Client: The target is a helicase associated domain-containing protein from Streptomyces, possibly just one domain of it: MFLRTRVLLPDSEIWLTGYNTLRTWVREHGHARVPSDTTVKSGDDDGTYGLGAWVSEQRRAFKAGTLKAWRVDLLNEVGMVWSVTRGSGGT

The starting binder is a 64-residue minibinder: PSPAEIRRSAARILRAARTAPVEDLPLVARIFEHMLRTEPLEPLMRRAYQEGLEIVRRRMRAAQ

Co-folded model of the target and the binder:
Amino acid sequence: MFLRTRVLLPDSEIWLTGYNTLRTWVREHGHARVPSDTTVKSGDDDGTYGLGAWVSEQRRAFKAGTLKAWRVDLLNEVGMVWSVTRGSGGT
Amino acid sequence: PSPAEIRRSAARILRAARTAPVEDLPLVARIFEHMLRTEPLEPLMRRAYQEGLEIVRRRMRAAQ
Repeated sequence: MFLRTRVLLPDSEIWLTGYNTLRTWVREHGHARVPSDTTVKSGDDDGTYGLGAWVSEQRRAFKAGTLKAWRVDLLNEVGMVWSVTRGSGGT
Repeated sequence: PSPAEIRRSAARILRAARTAPVEDLPLVARIFEHMLRTEPLEPLMRRAYQEGLEIVRRRMRAAQ
């Protein structure tokens, strides 16, 4: 039972949307080095989908060890790149 | 892609099917069905998604 009143979509639908969007992006660009500010056209209403934000969330969860293993497997299958952040320490 | 790369990809799909938590199986099935419907899959990969989907569906029935 969901108690949230602000979230209209279940987590599974959000994840599916992000995964399918990433799949299409990789097909078009040949790689999964998606910048964090990347948006793609969504639907017929001038809407946009924040693909970069979604991918960054997956990368963050992976780094924290909280991303479900089956999700890691499926992201690896589409060529997910886990390390694209700027600002690495360097020394 | 090399035959070894295809085998590793197939193994990832089957591992996801065998190890996903029960509550996630409906989503995994939807993803596999989407891949089979929309992607130009190599024959070995198509078989992996088909077998994975059978595994997921069997696991869902067993969990009822």

Where does it sit?

Consultant: Its first two helices lie against a largely helical face of the target. Target W15, L16, W70 and L74 form a hydrophobic patch, bordered by charged residues including E13, R23, R27, K68, D73 and E77. Every structure and outcome here comes from prediction, with no binding measured. Each round is compared with the reference, the best design so far.

Client: What does D24→M do in the binder's second helix?

Consultant: It is predicted to impair binding severely. Binder D24 packs against target K68 and W70, forming a salt bridge with the first and a hydrogen bond with the second. Methionine can make neither bond, which may be why no reliable pose emerges.

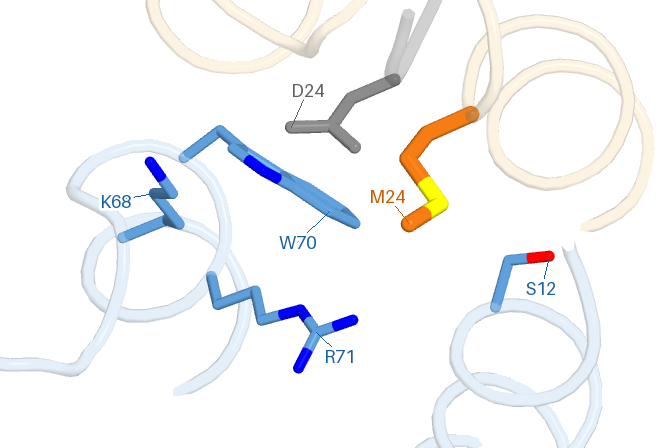
D24→M is shown near target K68 and W70, with the old side chain gray, the new one orange and target residues blue. Each close-up shows one of several predicted models, with close polar atoms joined by dashes; the discussion ignores those that don't recur across predictions.

Client: And A20→V, in the loop between those helices?

Consultant: That ranks lower. Both alanine and valine touch target W70, so the contacts leave the drop unexplained. A branched side chain may fit this turn poorly.

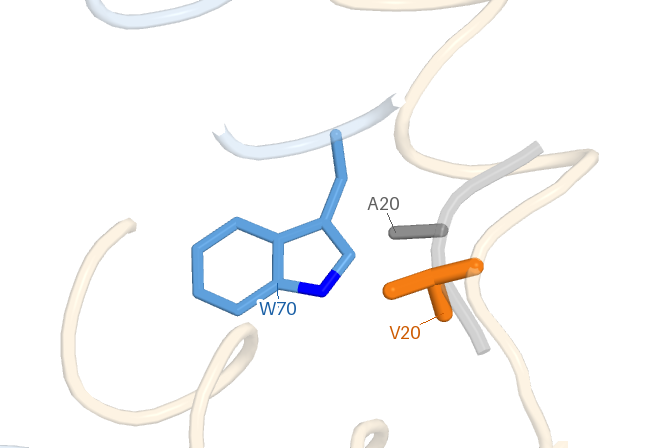
A20→V is shown beside target W70.

Client: What about R15→L in the first helix, together with P21→I in the loop?

Consultant: The pair is predicted to be very harmful, and the binder has no dependable placement. Binder R15 gives up a salt bridge to target D73, while P21, which only grazes target W70, may help shape the loop. Either replacement could be responsible.

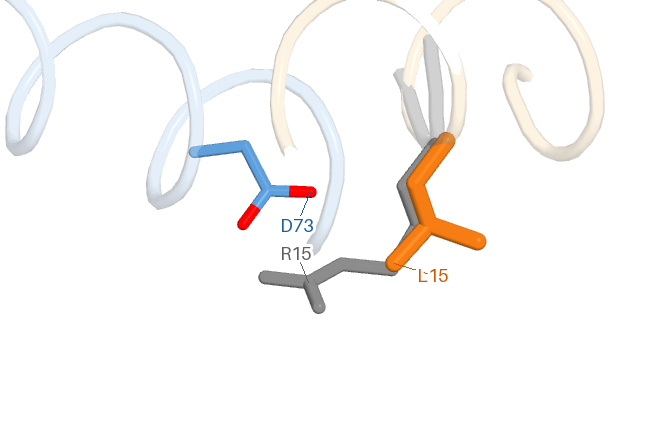
R15→L is shown near target D73, with the variant laid onto the earlier pose.

Client: How does I31→L fare in the second helix?

Consultant: It is expected to enhance affinity and becomes the reference. Isoleucine contacts target W15 and L74; leucine reaches L16, Y19 and L74. Binder R30 also gains contact with target L16. Branching farther from the backbone may suit both the helix and this hydrophobic patch.

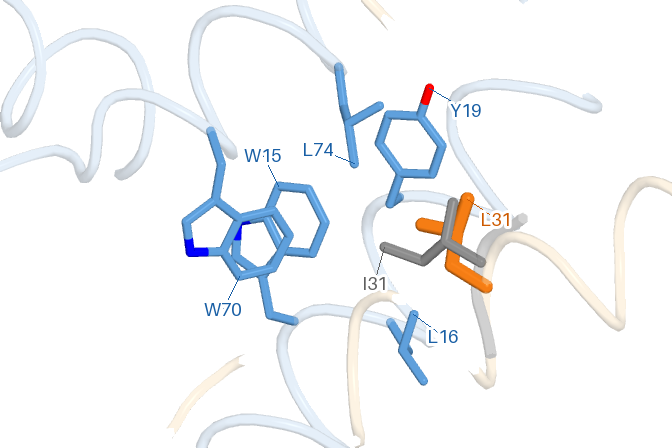
I31→L is shown among target W15, L16, Y19, W70 and L74.

Client: What happens with P21→D?

Consultant: It is predicted to be deleterious. Aspartate forms a salt bridge with target K68, but binder H34 loses a hydrogen bond to target R23. Proline's rigidity may be worth more than the added charge pair.

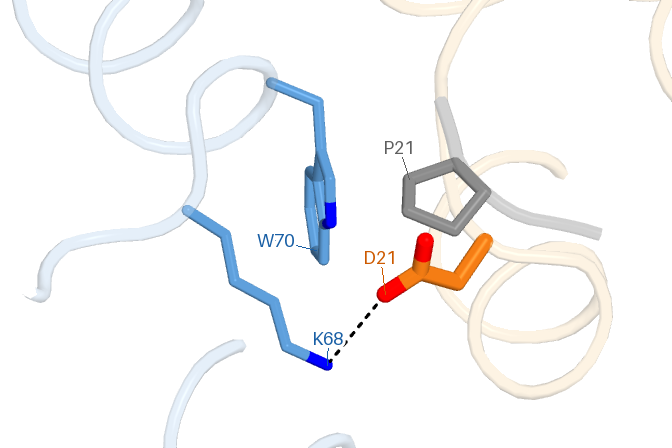
P21→D is shown near target K68 and W70.

Client: And A20→V, now that L31 is in place?

Consultant: It ranks far lower. Valine still touches target W70, but binder L27 loses that tryptophan and binder D24 no longer packs against target K68. The extra bulk seems to unsettle its neighbours.

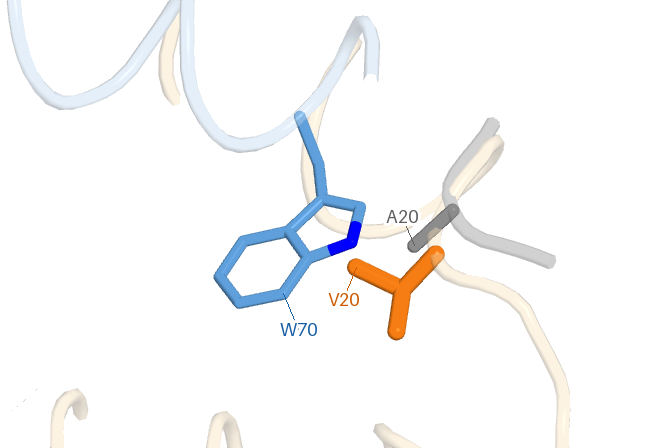
A20→V is shown next to target W70.

Client: What does the charge reversal R30→E do in the second helix?

Consultant: It is predicted to improve binding, so the reference takes it on. Arginine pairs with target E13 and touches L16. Glutamate instead engages the target's N-terminal stretch, with a salt bridge to R6, hydrogen bonds to T5 and the nearby backbone, and packing that extends from F2 to L8. Binder E33 also pairs with target R6, suggesting that acidic side chains suit this edge.

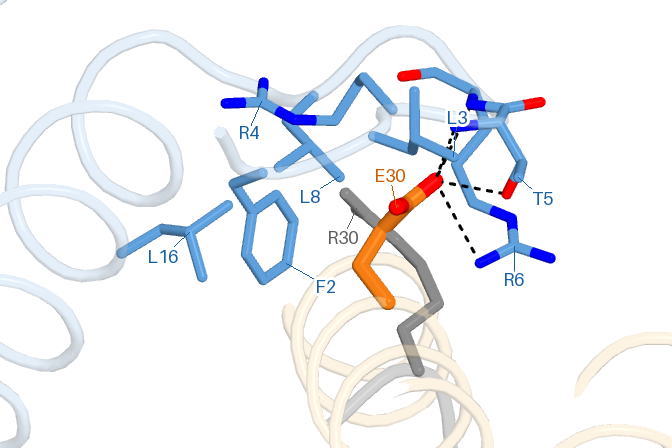
R30→E is shown with target F2, R4, T5, R6, L8 and L16.

Client: And R37→Q, farther along that helix?

Consultant: That is predicted to be neutral, and the reference keeps arginine. Binder R37 rests on target L3 and hydrogen-bonds to its backbone, whereas glutamine makes no lasting contact. Those interactions appear dispensable.

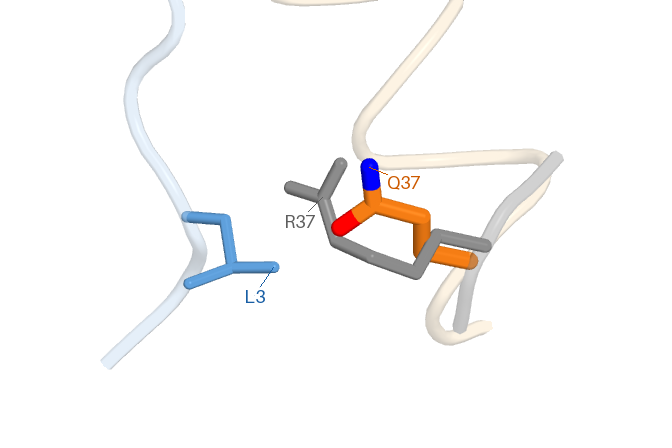
R37→Q is shown near target L3.

Client: What about S9→A with A16→I, both in the first helix?

Consultant: Together they are expected to reduce affinity sharply. Alanine loses serine's hydrogen bond to target E77. Isoleucine touches target D73 and L74 as well as W70, but the pose shifts and binder I13 comes off target E77. Crowding, the missing bond or both could be the cause.

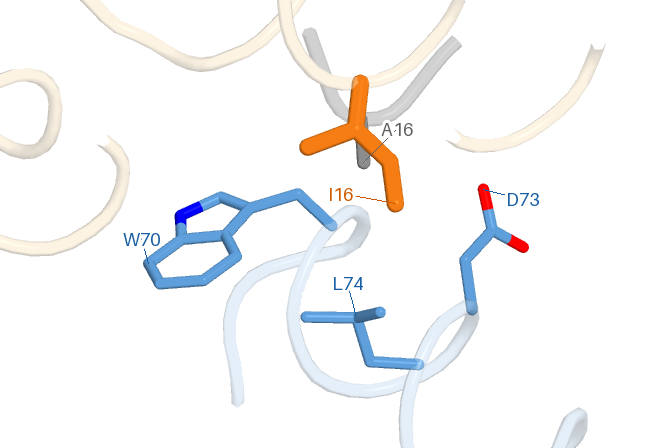
A16→I is shown against target W70, D73 and L74.

Client: How does E39→K fare, in the loop after the second helix?

Consultant: It is predicted to be harmless, though it is not adopted. Glutamate's salt bridges to target R23 and R27 disappear, and lysine finds no steady partner. Such peripheral pairs may contribute little because water competes for the charges.

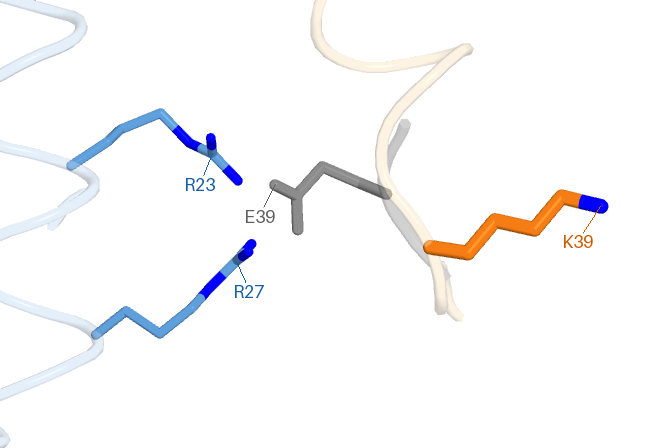
E39→K is shown near target R23 and R27.

Client: And H34→M in the second helix, with P40→R in the following loop?

Consultant: The combination is predicted to be beneficial, and both enter the reference. Histidine touches target F2 and hydrogen-bonds to R23, while methionine lies against target N20. Binder L31 gains contact with target W70. Position 40 has no stable target contact either way, but it could affect the fold, so the credit cannot be assigned.

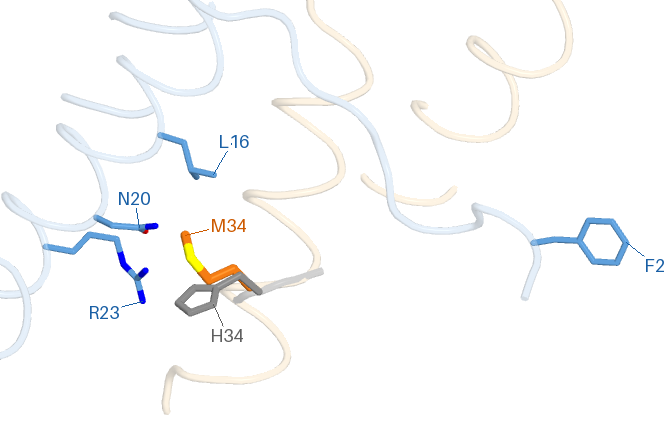
H34→M is shown with target F2, L16, N20 and R23.

Client: What comes of E23→K with F32→M, both in the second helix?

Consultant: This pair ranks lower. Glutamate only brushes the target, and lysine puts a positive charge near target K68. Methionine loses phenylalanine's packing on target L74, and binder L31 slips off target W70. Repulsion and looser packing are both plausible causes.

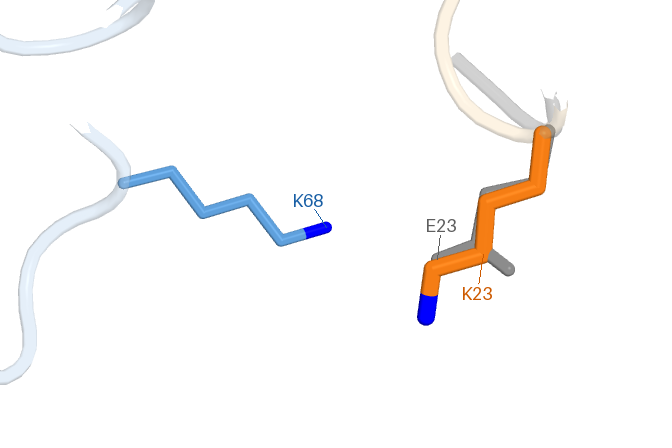
E23→K is shown near target K68.

Client: And E33→N on the same helix?

Consultant: It is predicted to be harmful. Uncharged asparagine cannot keep the salt bridge to target R6, and binder E30 stops packing against target R6 and L8. The two glutamates probably hold that stretch together.

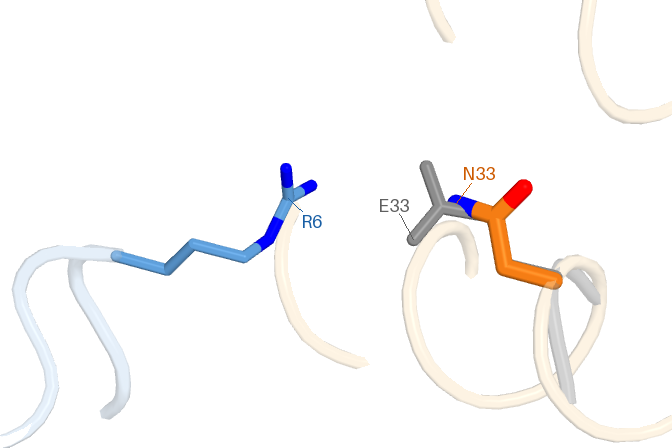
E33→N is shown near target R6.

Client: What does L27→Q do, also in the second helix?

Consultant: It is expected to reduce affinity. Leucine packs against target S12, W15, L16 and W70. Glutamine adds hydrogen bonds to target R71 and the S12 backbone but loses W15, and binder E30 loses its salt bridge to target R6. The new bonds probably do not repay placing an amide among hydrophobic residues.

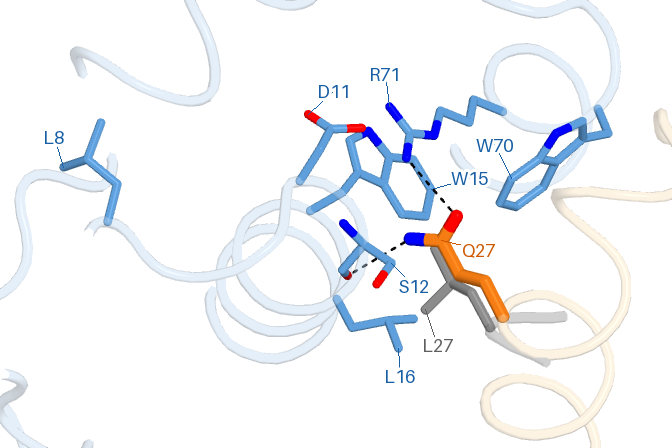
L27→Q is shown among target S12, W15, L16, W70 and R71.

Client: What if position 31 goes back, with L31→I?

Consultant: It ranks about level, so leucine stays. Isoleucine keeps target W15, Y19 and L74 but loses L16 and W70, while binder A16 gains contact with target L74. Leucine's earlier advantage seems to depend on the surrounding sequence.

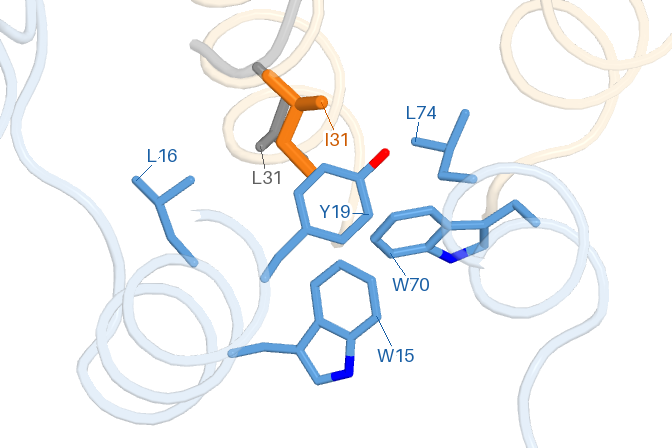
L31→I is shown with target W15, L16, Y19, W70 and L74.

Client: And P21→R in the loop?

Consultant: That is predicted to be strongly deleterious. Like proline, arginine hardly reaches target W70, yet binder L31 loses its packing on target W70, as does binder E30 on target R6. Since both charges fare poorly here, proline's hold on the backbone is a likely explanation.

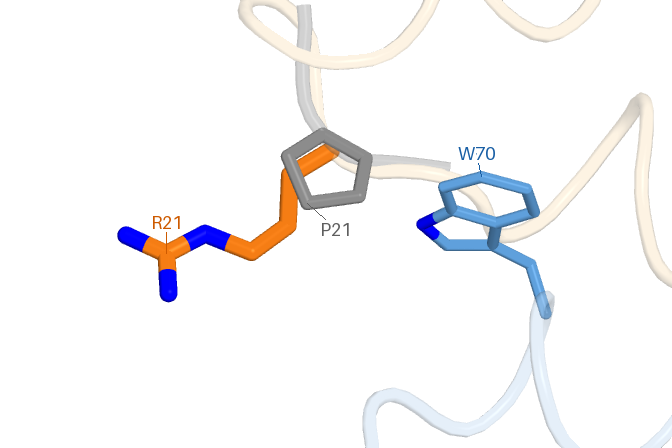
P21→R is shown near target W70.

Client: How does L31→M compare?

Consultant: It is predicted to be neutral, leaving the reference unchanged. Methionine covers the same target residues as leucine: W15, L16, Y19, W70 and L74. The patch apparently accepts several hydrophobic side chains of this size.

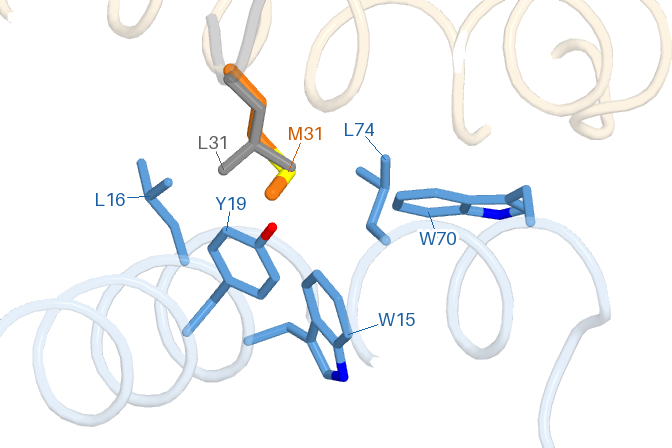
L31→M is shown against target W15, L16, Y19, W70 and L74.

Client: What about A20→Y?

Consultant: It is predicted to impair binding greatly. Alanine sits against target W70, and with tyrosine no trustworthy pose is found. As with valine, there is probably too little room.

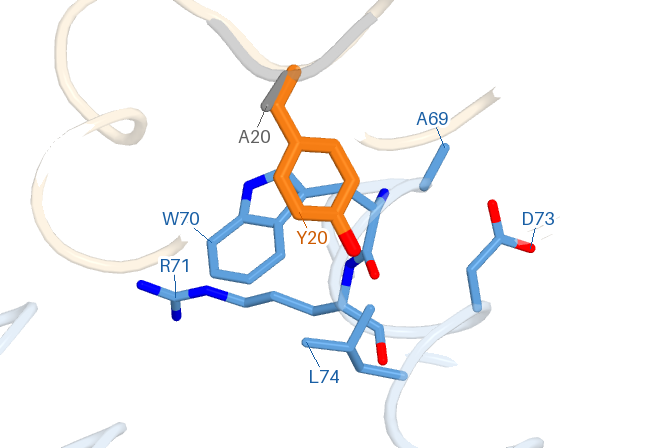
A20→Y is shown near target W70, D73 and L74, with the variant laid onto the earlier pose.

Client: Which design comes out best overall?

Consultant: The one carrying R30→E, I31→L, H34→M and P40→R, which ranks far above the start and has a confidently predicted interface: PSPAEIRRSAARILRAARTAPVEDLPLVAELFEMMLRTERLEPLMRRAYQEGLEIVRRRMRAAQ

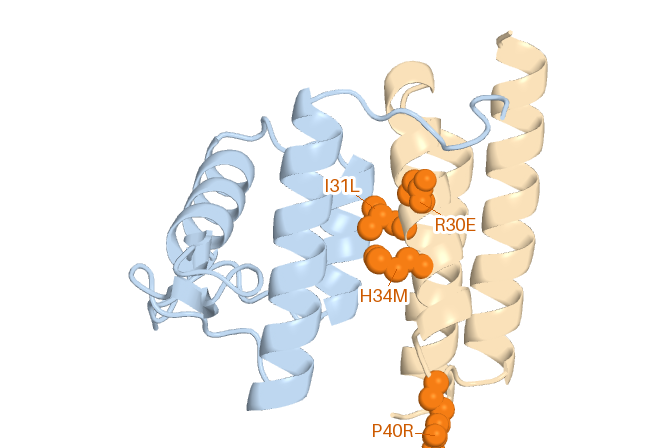
The final complex shows the target in pale blue, the binder in pale orange and the changed side chains as orange spheres.

Client: So what does this target want from a binder?

Consultant: The predictions favor hydrophobic side chains over the patch around target W15, L16, W70 and L74, with leucine at binder position 27 and leucine, methionine or isoleucine at 31. They favor acidic residues beside it: binder D24 for target K68 and W70, and binder E30 and E33 for target R6. The binder's loop does best with a small A20 and a rigid P21.

Binder S9, R15, A16, E23 and F32 are prudent to keep, and M34 with R40 is favored, although all of these change only in pairs. Binder positions 37 and 39 look tolerant. The predictions argue against bulk at 20, replacing proline at 21, a polar residue at 27 and removing the charge at 24 or 33.